# Editing a minibinder against an M15 family metallopeptidase

The starting design was a 76-residue minibinder, modelled with its first strand and second helix lying against an M15 family metallopeptidase from Eubacteriales. All structures and binding outcomes here were computed, and none was measured.

The target, possibly one domain of the full protein: MRDITMCHPRLQELASELVKVCAEQGLIIKIGETLRTVAEQDELYAQGRTKPGNIVTNARGSSYSSQHQWGIAFDFFRNDGQGAYNESRNFFGRVGAAGKQIGLGWGGDWKSIVDKPHLYLPDWGSTTAQLRQQYGTPEKFMESWPKPDVTGWERDTQGKYRYRKPDGQYAANEWQLINHHWYLFDADGYMLTGWQKWNGRVVSRDEPGDWYFLDNTAGGPLEGACWHERPGGAGAWEIWNN

The starting binder: QIDLIFDLSSGIISIKHNGKTYSAKIDLDDDSDINAKELFKFLKENDVDDLDEGEIFQLLYALVQLAKAVHRRRQQ

Here is the predicted structure of the unmutated complex.
Amino acid sequence: MRDITMCHPRLQELASELVKVCAEQGLIIKIGETLRTVAEQDELYAQGRTKPGNIVTNARGSSYSSQHQWGIAFDFFRNDGQGAYNESRNFFGRVGAAGKQIGLGWGGDWKSIVDKPHLYLPDWGSTTAQLRQQYGTPEKFMESWPKPDVTGWERDTQGKYRYRKPDGQYAANEWQLINHHWYLFDADGYMLTGWQKWNGRVVSRDEPGDWYFLDNTAGGPLEGACWHERPGGAGAWEIWNN
Amino acid sequence: QIDLIFDLSSGIISIKHNGKTYSAKIDLDDDSDINAKELFKFLKENDVDDLDEGEIFQLLYALVQLAKAVHRRRQQ
Repeated sequence: MRDITMCHPRLQELASELVKVCAEQGLIIKIGETLRTVAEQDELYAQGRTKPGNIVTNARGSSYSSQHQWGIAFDFFRNDGQGAYNESRNFFGRVGAAGKQIGLGWGGDWKSIVDKPHLYLPDWGSTTAQLRQQYGTPEKFMESWPKPDVTGWERDTQGKYRYRKPDGQYAANEWQLINHHWYLFDADGYMLTGWQKWNGRVVSRDEPGDWYFLDNTAGGPLEGACWHERPGGAGAWEIWNN
Repeated sequence: QIDLIFDLSSGIISIKHNGKTYSAKIDLDDDSDINAKELFKFLKENDVDDLDEGEIFQLLYALVQLAKAVHRRRQQ
């Protein structure tokens, strides 16, 4: 596919930087192939074996041996009107050099099958061997990628609050410690206020559990924050911090 | 750094900030959400110069609402 947003976040940044740096040098490029599926890799493997054309890869899709399958590589093309694969004036070598200057690896430096349009993240070496050993599958590797920081409070059009955890999931049917205050969220992920009963889940007043008061000052700086009676304090109440 | 305390037995609310304690007694049987006279009296009596008056008003409002919620619950 040709969607760079499907790739490792660092590769996306470097792809944008590469286009800019190349343009400053008069090198006009377009990003081509990015993430490749097992099926797409198998189709490339068939070329020159069971389908017409030149051999372009020695790797089956199920081997996870293409950097494109791991989301750490993209191809580029010449885009100045001279033809996508026109190599005049060392075009691909000059783009490769610019890529290496900003921290990319270049397939033009490879010894077995040279791949001049190919640029990649060199963090795991020049092959997929380290990725395969460390993560096993591209899916497992993608779980390790930096996520956009979506952590925080979200307020809907009705004024109700939800909290996105660092993993991108909404807090739901659980307590969360946020900025030194405890909050409780219902099963639908909404912040609760007022009296709530808890015994490992929010329960009705007729079930066993402990009572908590979540601040109910609408629009106030403490809205939803848990109050508790001090241990041994005989009716002294305070905000629950920790 | 700001501690908010309500003592049910005395009816006293307290705010602790930077080692200083600001306290007021509130009327737990008052049905209003905010007793403006009590909040204004609290600010005057405690010379609250470390906190914005708007900020302290919001904190006092929340503390009074807690105190009344605790009081009402004990009557049930």

Below, residues numbered up to 76 belong to the binder, and those from 195 onward to the target.

On strand 1, L4 rested on the target's W227, while F6 lay against W237 and shared a backbone hydrogen bond with it. In the following loop, L8 bonded likewise to G235. On strand 2, K16 sat near the similarly charged R230.

Helix 2 met the target's loops, with Q58 against P221, L59 against L222, Y61 against T217 and Q65 hydrogen-bonded to N216. Its L63, L66, A69, V70 and R73 covered an aromatic patch on the target's strands, formed by W195, W211, F213, W227 and W237.

## Candidate 1: L59→D

The first edit put aspartate in place of the helix leucine touching L222. The candidate was predicted to fall far short of the starting design, its parent sequence, and had no reliable bound pose. A short, charged side chain probably made a poor partner for the target's greasy leucine.

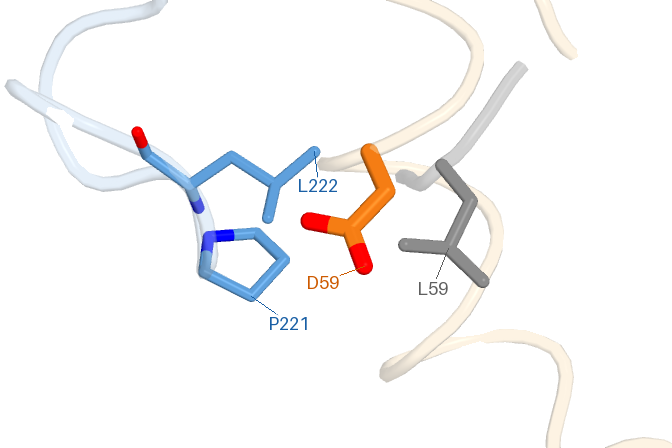
L59→D near P221 and L222, laid onto the parent's pose, with the old side chain gray, the new one orange and target residues blue. Only one of the repeated predictions is pictured each time, with dashes for its possible hydrogen bonds; the discussion ignores those that don't recur across predictions.

## Candidate 2: F6→M + L59→F + Q65→Y

These edits changed the residues that met W237, L222 and N216, respectively. With all three applied, predicted binding dropped steeply, and no convincing complex emerged. Losing the F6 ring or the Q65 hydrogen bond may have mattered, as may the added bulk on the helix.

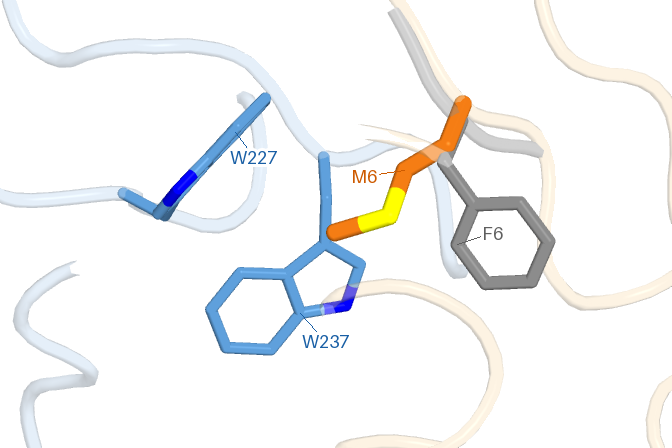
F6→M beside W227 and W237, overlaid on the parent's pose.

## Candidate 3: I5→T + Q58→Y + A69→E

I5 had only grazed R230, W237 and E238, whereas Q58 leaned on P221 and A69 on F213. The variant showed far poorer computed binding, and its placement was uncertain. A glutamate against an aromatic ring was one plausible cause, though the edits could not be separated.

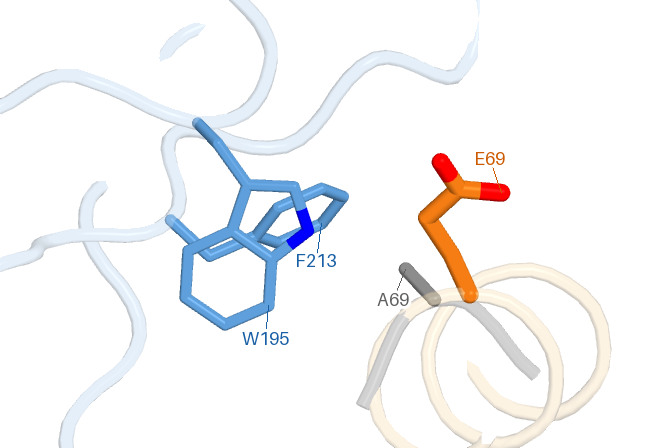
A69→E near W195 and F213, superimposed on the parent's pose.

## Candidate 4: A69→Q

Here the alanine facing F213 became glutamine, with nothing else changed. The binder was predicted to underperform its parent badly and found no dependable pose. Position 69 seemed to suit a small, nonpolar side chain, although either size or polarity could have been the problem.

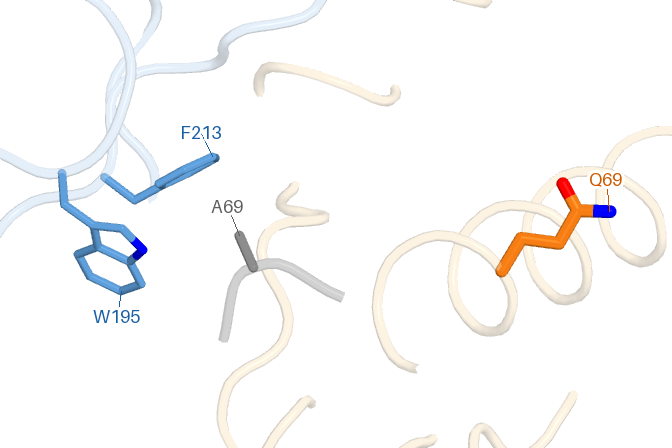
A69→Q with W195 and F213, shown in the parent's pose.

## Candidate 5: F6→Y + A62→L + R73→M

F6 had lain on W237, and R73 on W195 and W211, while A62 sat just within reach of D215, T217, L222 and W227. Once all three were replaced, expected binding fell sharply. No trustworthy pose revealed why, but leucine may have crowded the space around position 62.

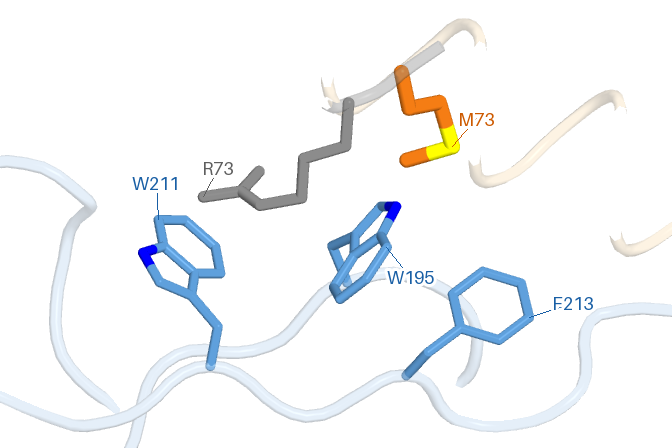
R73→M near W195, W211 and F213, laid onto the parent's pose.

## Candidate 6: L59→Q + L66→V + R73→W

All three edits fell on helix 2, where L59 touched L222, L66 reached F213, W227 and W237, and R73 met W195 and W211. This variant showed much weaker predicted binding and no well-defined pose. A polar residue at 59 echoed candidate 1, but the other edits could also have contributed.

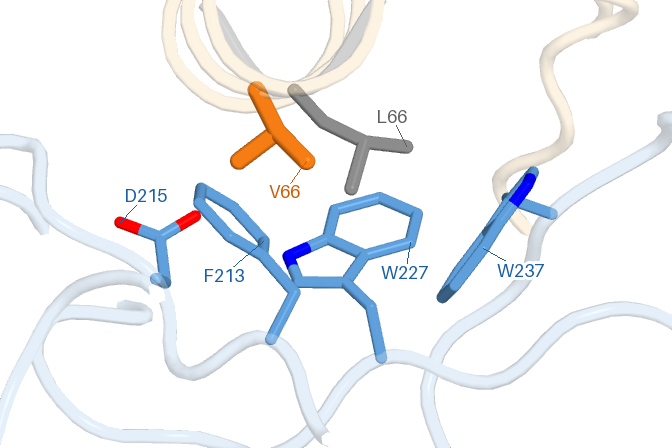
L66→V among F213, D215, W227 and W237.

## Candidate 7: R73→F

The arginine lying on W195 and W211 became phenylalanine. This binder was predicted to outperform its parent by a wide margin.

F73 rested on the same tryptophans. Arginine can stack on such rings, but a rigid, uncharged side chain probably covered them with less cost in shedding water. The edit was carried forward in a new parent sequence.

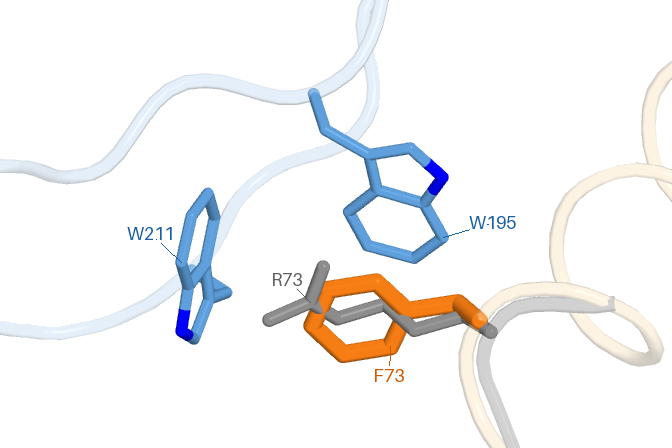
R73→F beside W195 and W211.

## Candidate 8: L4→Y + I5→W + F73→L

L4 had rested on W227, I5 had skimmed R230 and W237, and F73 had covered W195 and W211. With these edits, modelled binding went down heavily and the pose became unreliable. The larger strand residues may have fitted poorly, and leucine also gave up the ring at 73.

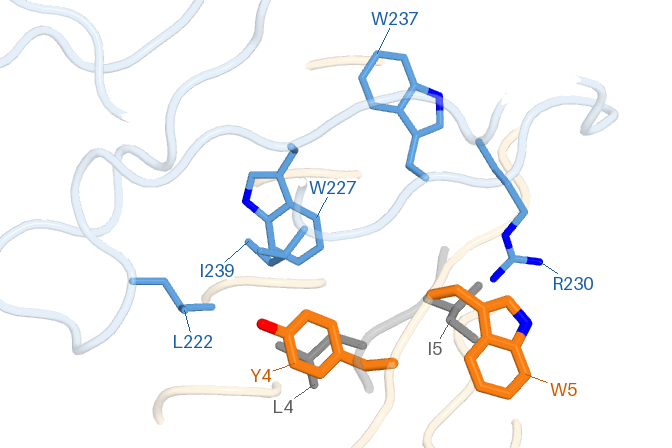
L4→Y + I5→W near W227, R230 and W237, overlaid on the parent's pose.

## Candidate 9: L59→E

Glutamate replaced the leucine next to L222. The variant showed far poorer predicted binding, and E59 kept no consistent contact with the target. Being longer than aspartate did not rescue it, suggesting that this spot needed a nonpolar partner.

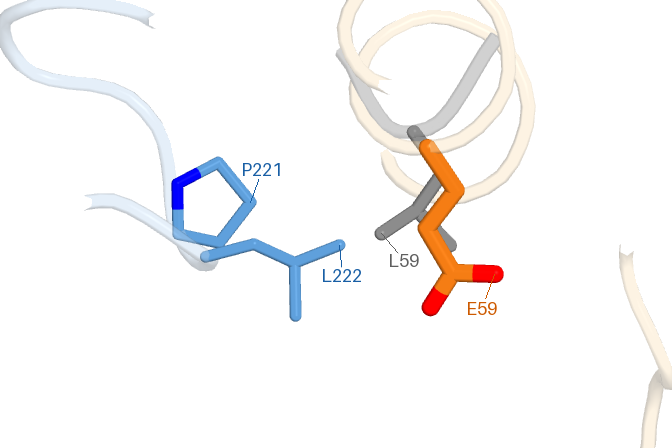
L59→E with P221 and L222.

## Candidate 10: S9→K + A69→P + V70→P

Loop residue S9 had brushed A234, while A69 met F213 and V70 met W195 and W237. The candidate was computed to trail far behind its parent and could not be placed with confidence. Proline lacks the backbone hydrogen that helices use for bonding, so two in a row probably disrupted helix 2.

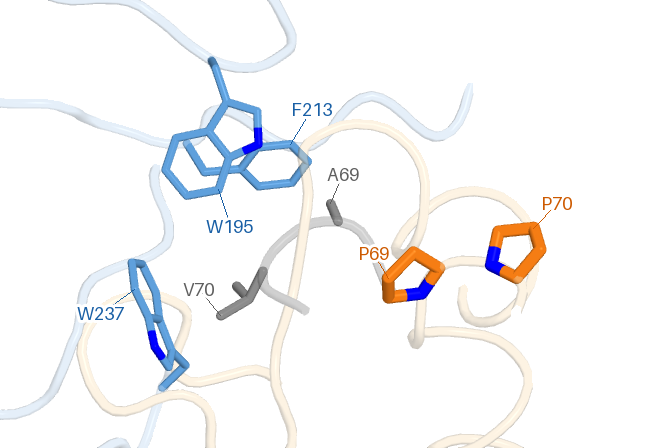
A69→P + V70→P near W195, F213 and W237, shown in the parent's pose.

## Candidate 11: I5→Y + L8→I + L63→K

I5 had lightly touched R230 and W237, L8 had bonded to G235, and L63 had pressed on W227. Applying the edits sent predicted binding far down and left the pose unresolved. Burying lysine's charge against W227 was a likely liability, though it was never tested alone.

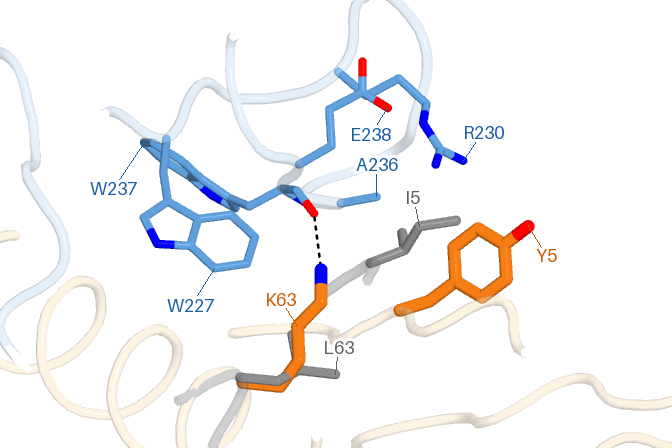
I5→Y + L63→K with W227, R230 and W237.

## Candidate 12: Y61→L + L66→F + F73→L

Y61 had lain against T217, L66 against F213, W227 and W237, and F73 against W195 and W211. The variant showed much poorer modelled binding, without a credible pose. Crowding at 66 or the loss of either ring could have been responsible.

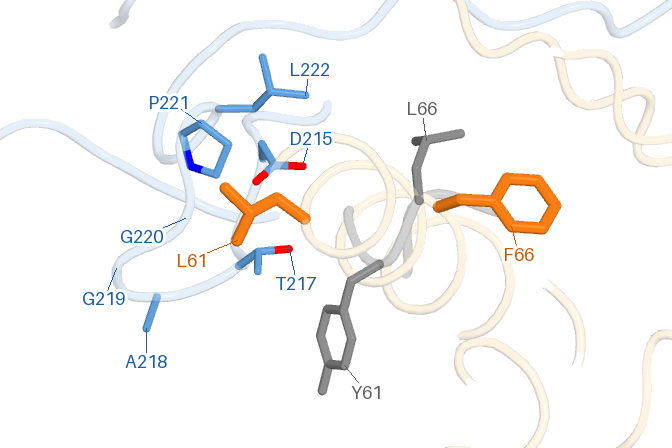
Y61→L + L66→F near D215, T217, P221 and L222, superimposed on the parent's pose.

## Candidate 13: L8→V + A62→S + R74→N

In the parent, L8 bonded to G235, A62 only skimmed D215, T217, L222 and W227, and R74 on helix 2 formed a salt bridge with E229. The edited binder was predicted to outperform that parent.

V8 kept the backbone bond, S62 gained hydrogen bonds to D215 and T217, and N74 made no lasting contact. Serine's small hydroxyl, reaching the polar loop, offered a plausible explanation, but no edit could be credited individually. All three passed into the parent sequence.

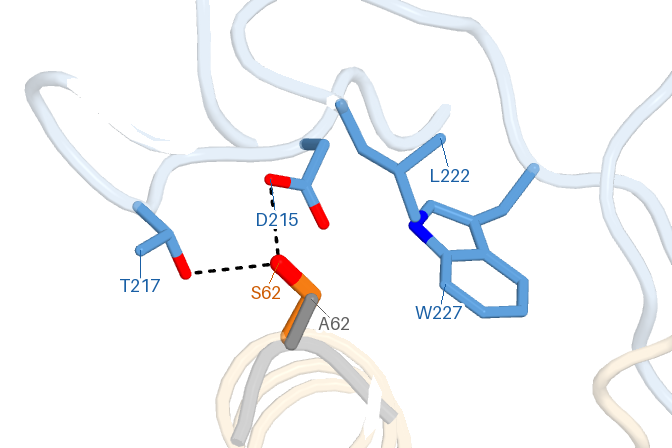
A62→S among D215, T217, L222 and W227.

## Candidate 14: D7→V

This edit replaced a strand aspartate that grazed G235 and A236. With valine there, predicted binding stayed about level, so the parent sequence was kept. V7 made only glancing contact with A234, G235 and A236, probably too little for its chemistry to matter.

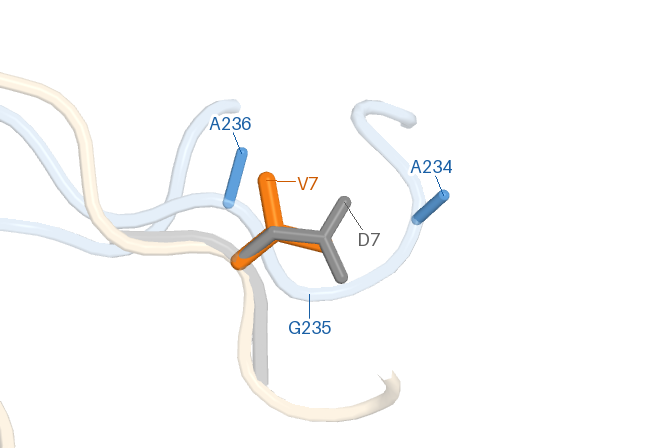
D7→V beside A234, G235 and A236.

## Candidate 15: L66→A

The leucine touching F213, W227 and W237 was trimmed to alanine. The variant showed essentially unchanged computed binding and was not carried forward.

A66 retained only W227, and S62 lost its hydrogen bonds to D215 and T217. Meanwhile I5 settled against R230, F6 against W227 and D7 against A236. Closer contact along the strand may have offset the losses on the helix.

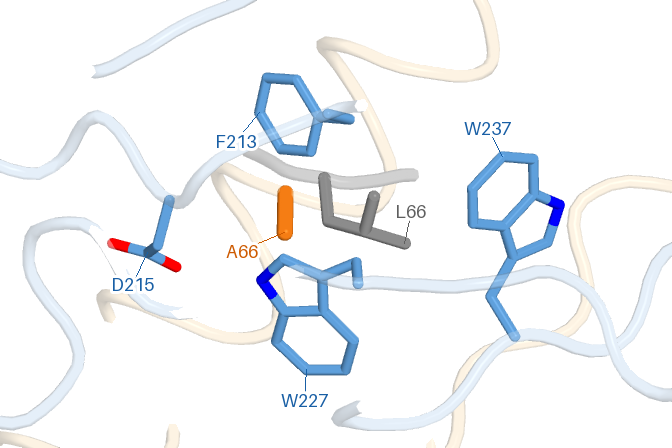
L66→A with F213, D215, W227 and W237.

## The resulting design

The best design was candidate 13, carrying L8→V + A62→S + R73→F + R74→N. It was predicted to bind far better than the start, through a confidently modelled interface.

Its sequence: QIDLIFDVSSGIISIKHNGKTYSAKIDLDDDSDINAKELFKFLKENDVDDLDEGEIFQLLYSLVQLAKAVHRFNQQ

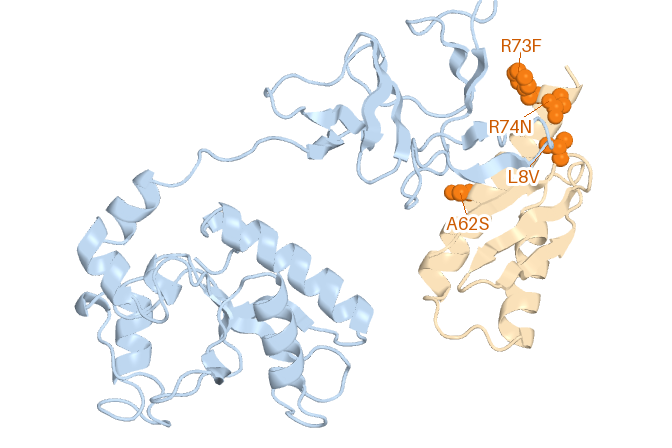
The final complex, with the target pale blue, the binder pale orange and side chains that differ from the start as orange spheres.

## What this target wants

The predictions favored a largely nonpolar helix face over the target's aromatic patch. The clearest preferences were phenylalanine at 73 against W195 and W211, leucine at 59 against L222, and a small alanine at 69 against F213. L63, L66 and V70 completed that face, although 66 tolerated alanine.

Alongside the helix, the best design kept L4 on W227 and backbone bonds from F6 to W237 and V8 to G235. Q58 and Y61 lay on the target's loops, where a small hydrogen-bonding residue at 62 appeared to suit D215 and T217.

The predictions argued against negative charge at 59 and a larger polar residue at 69. With less certainty, because those edits came in groups, they also disfavored prolines in helix 2, lysine at 63 and extra bulk at 62 or 66.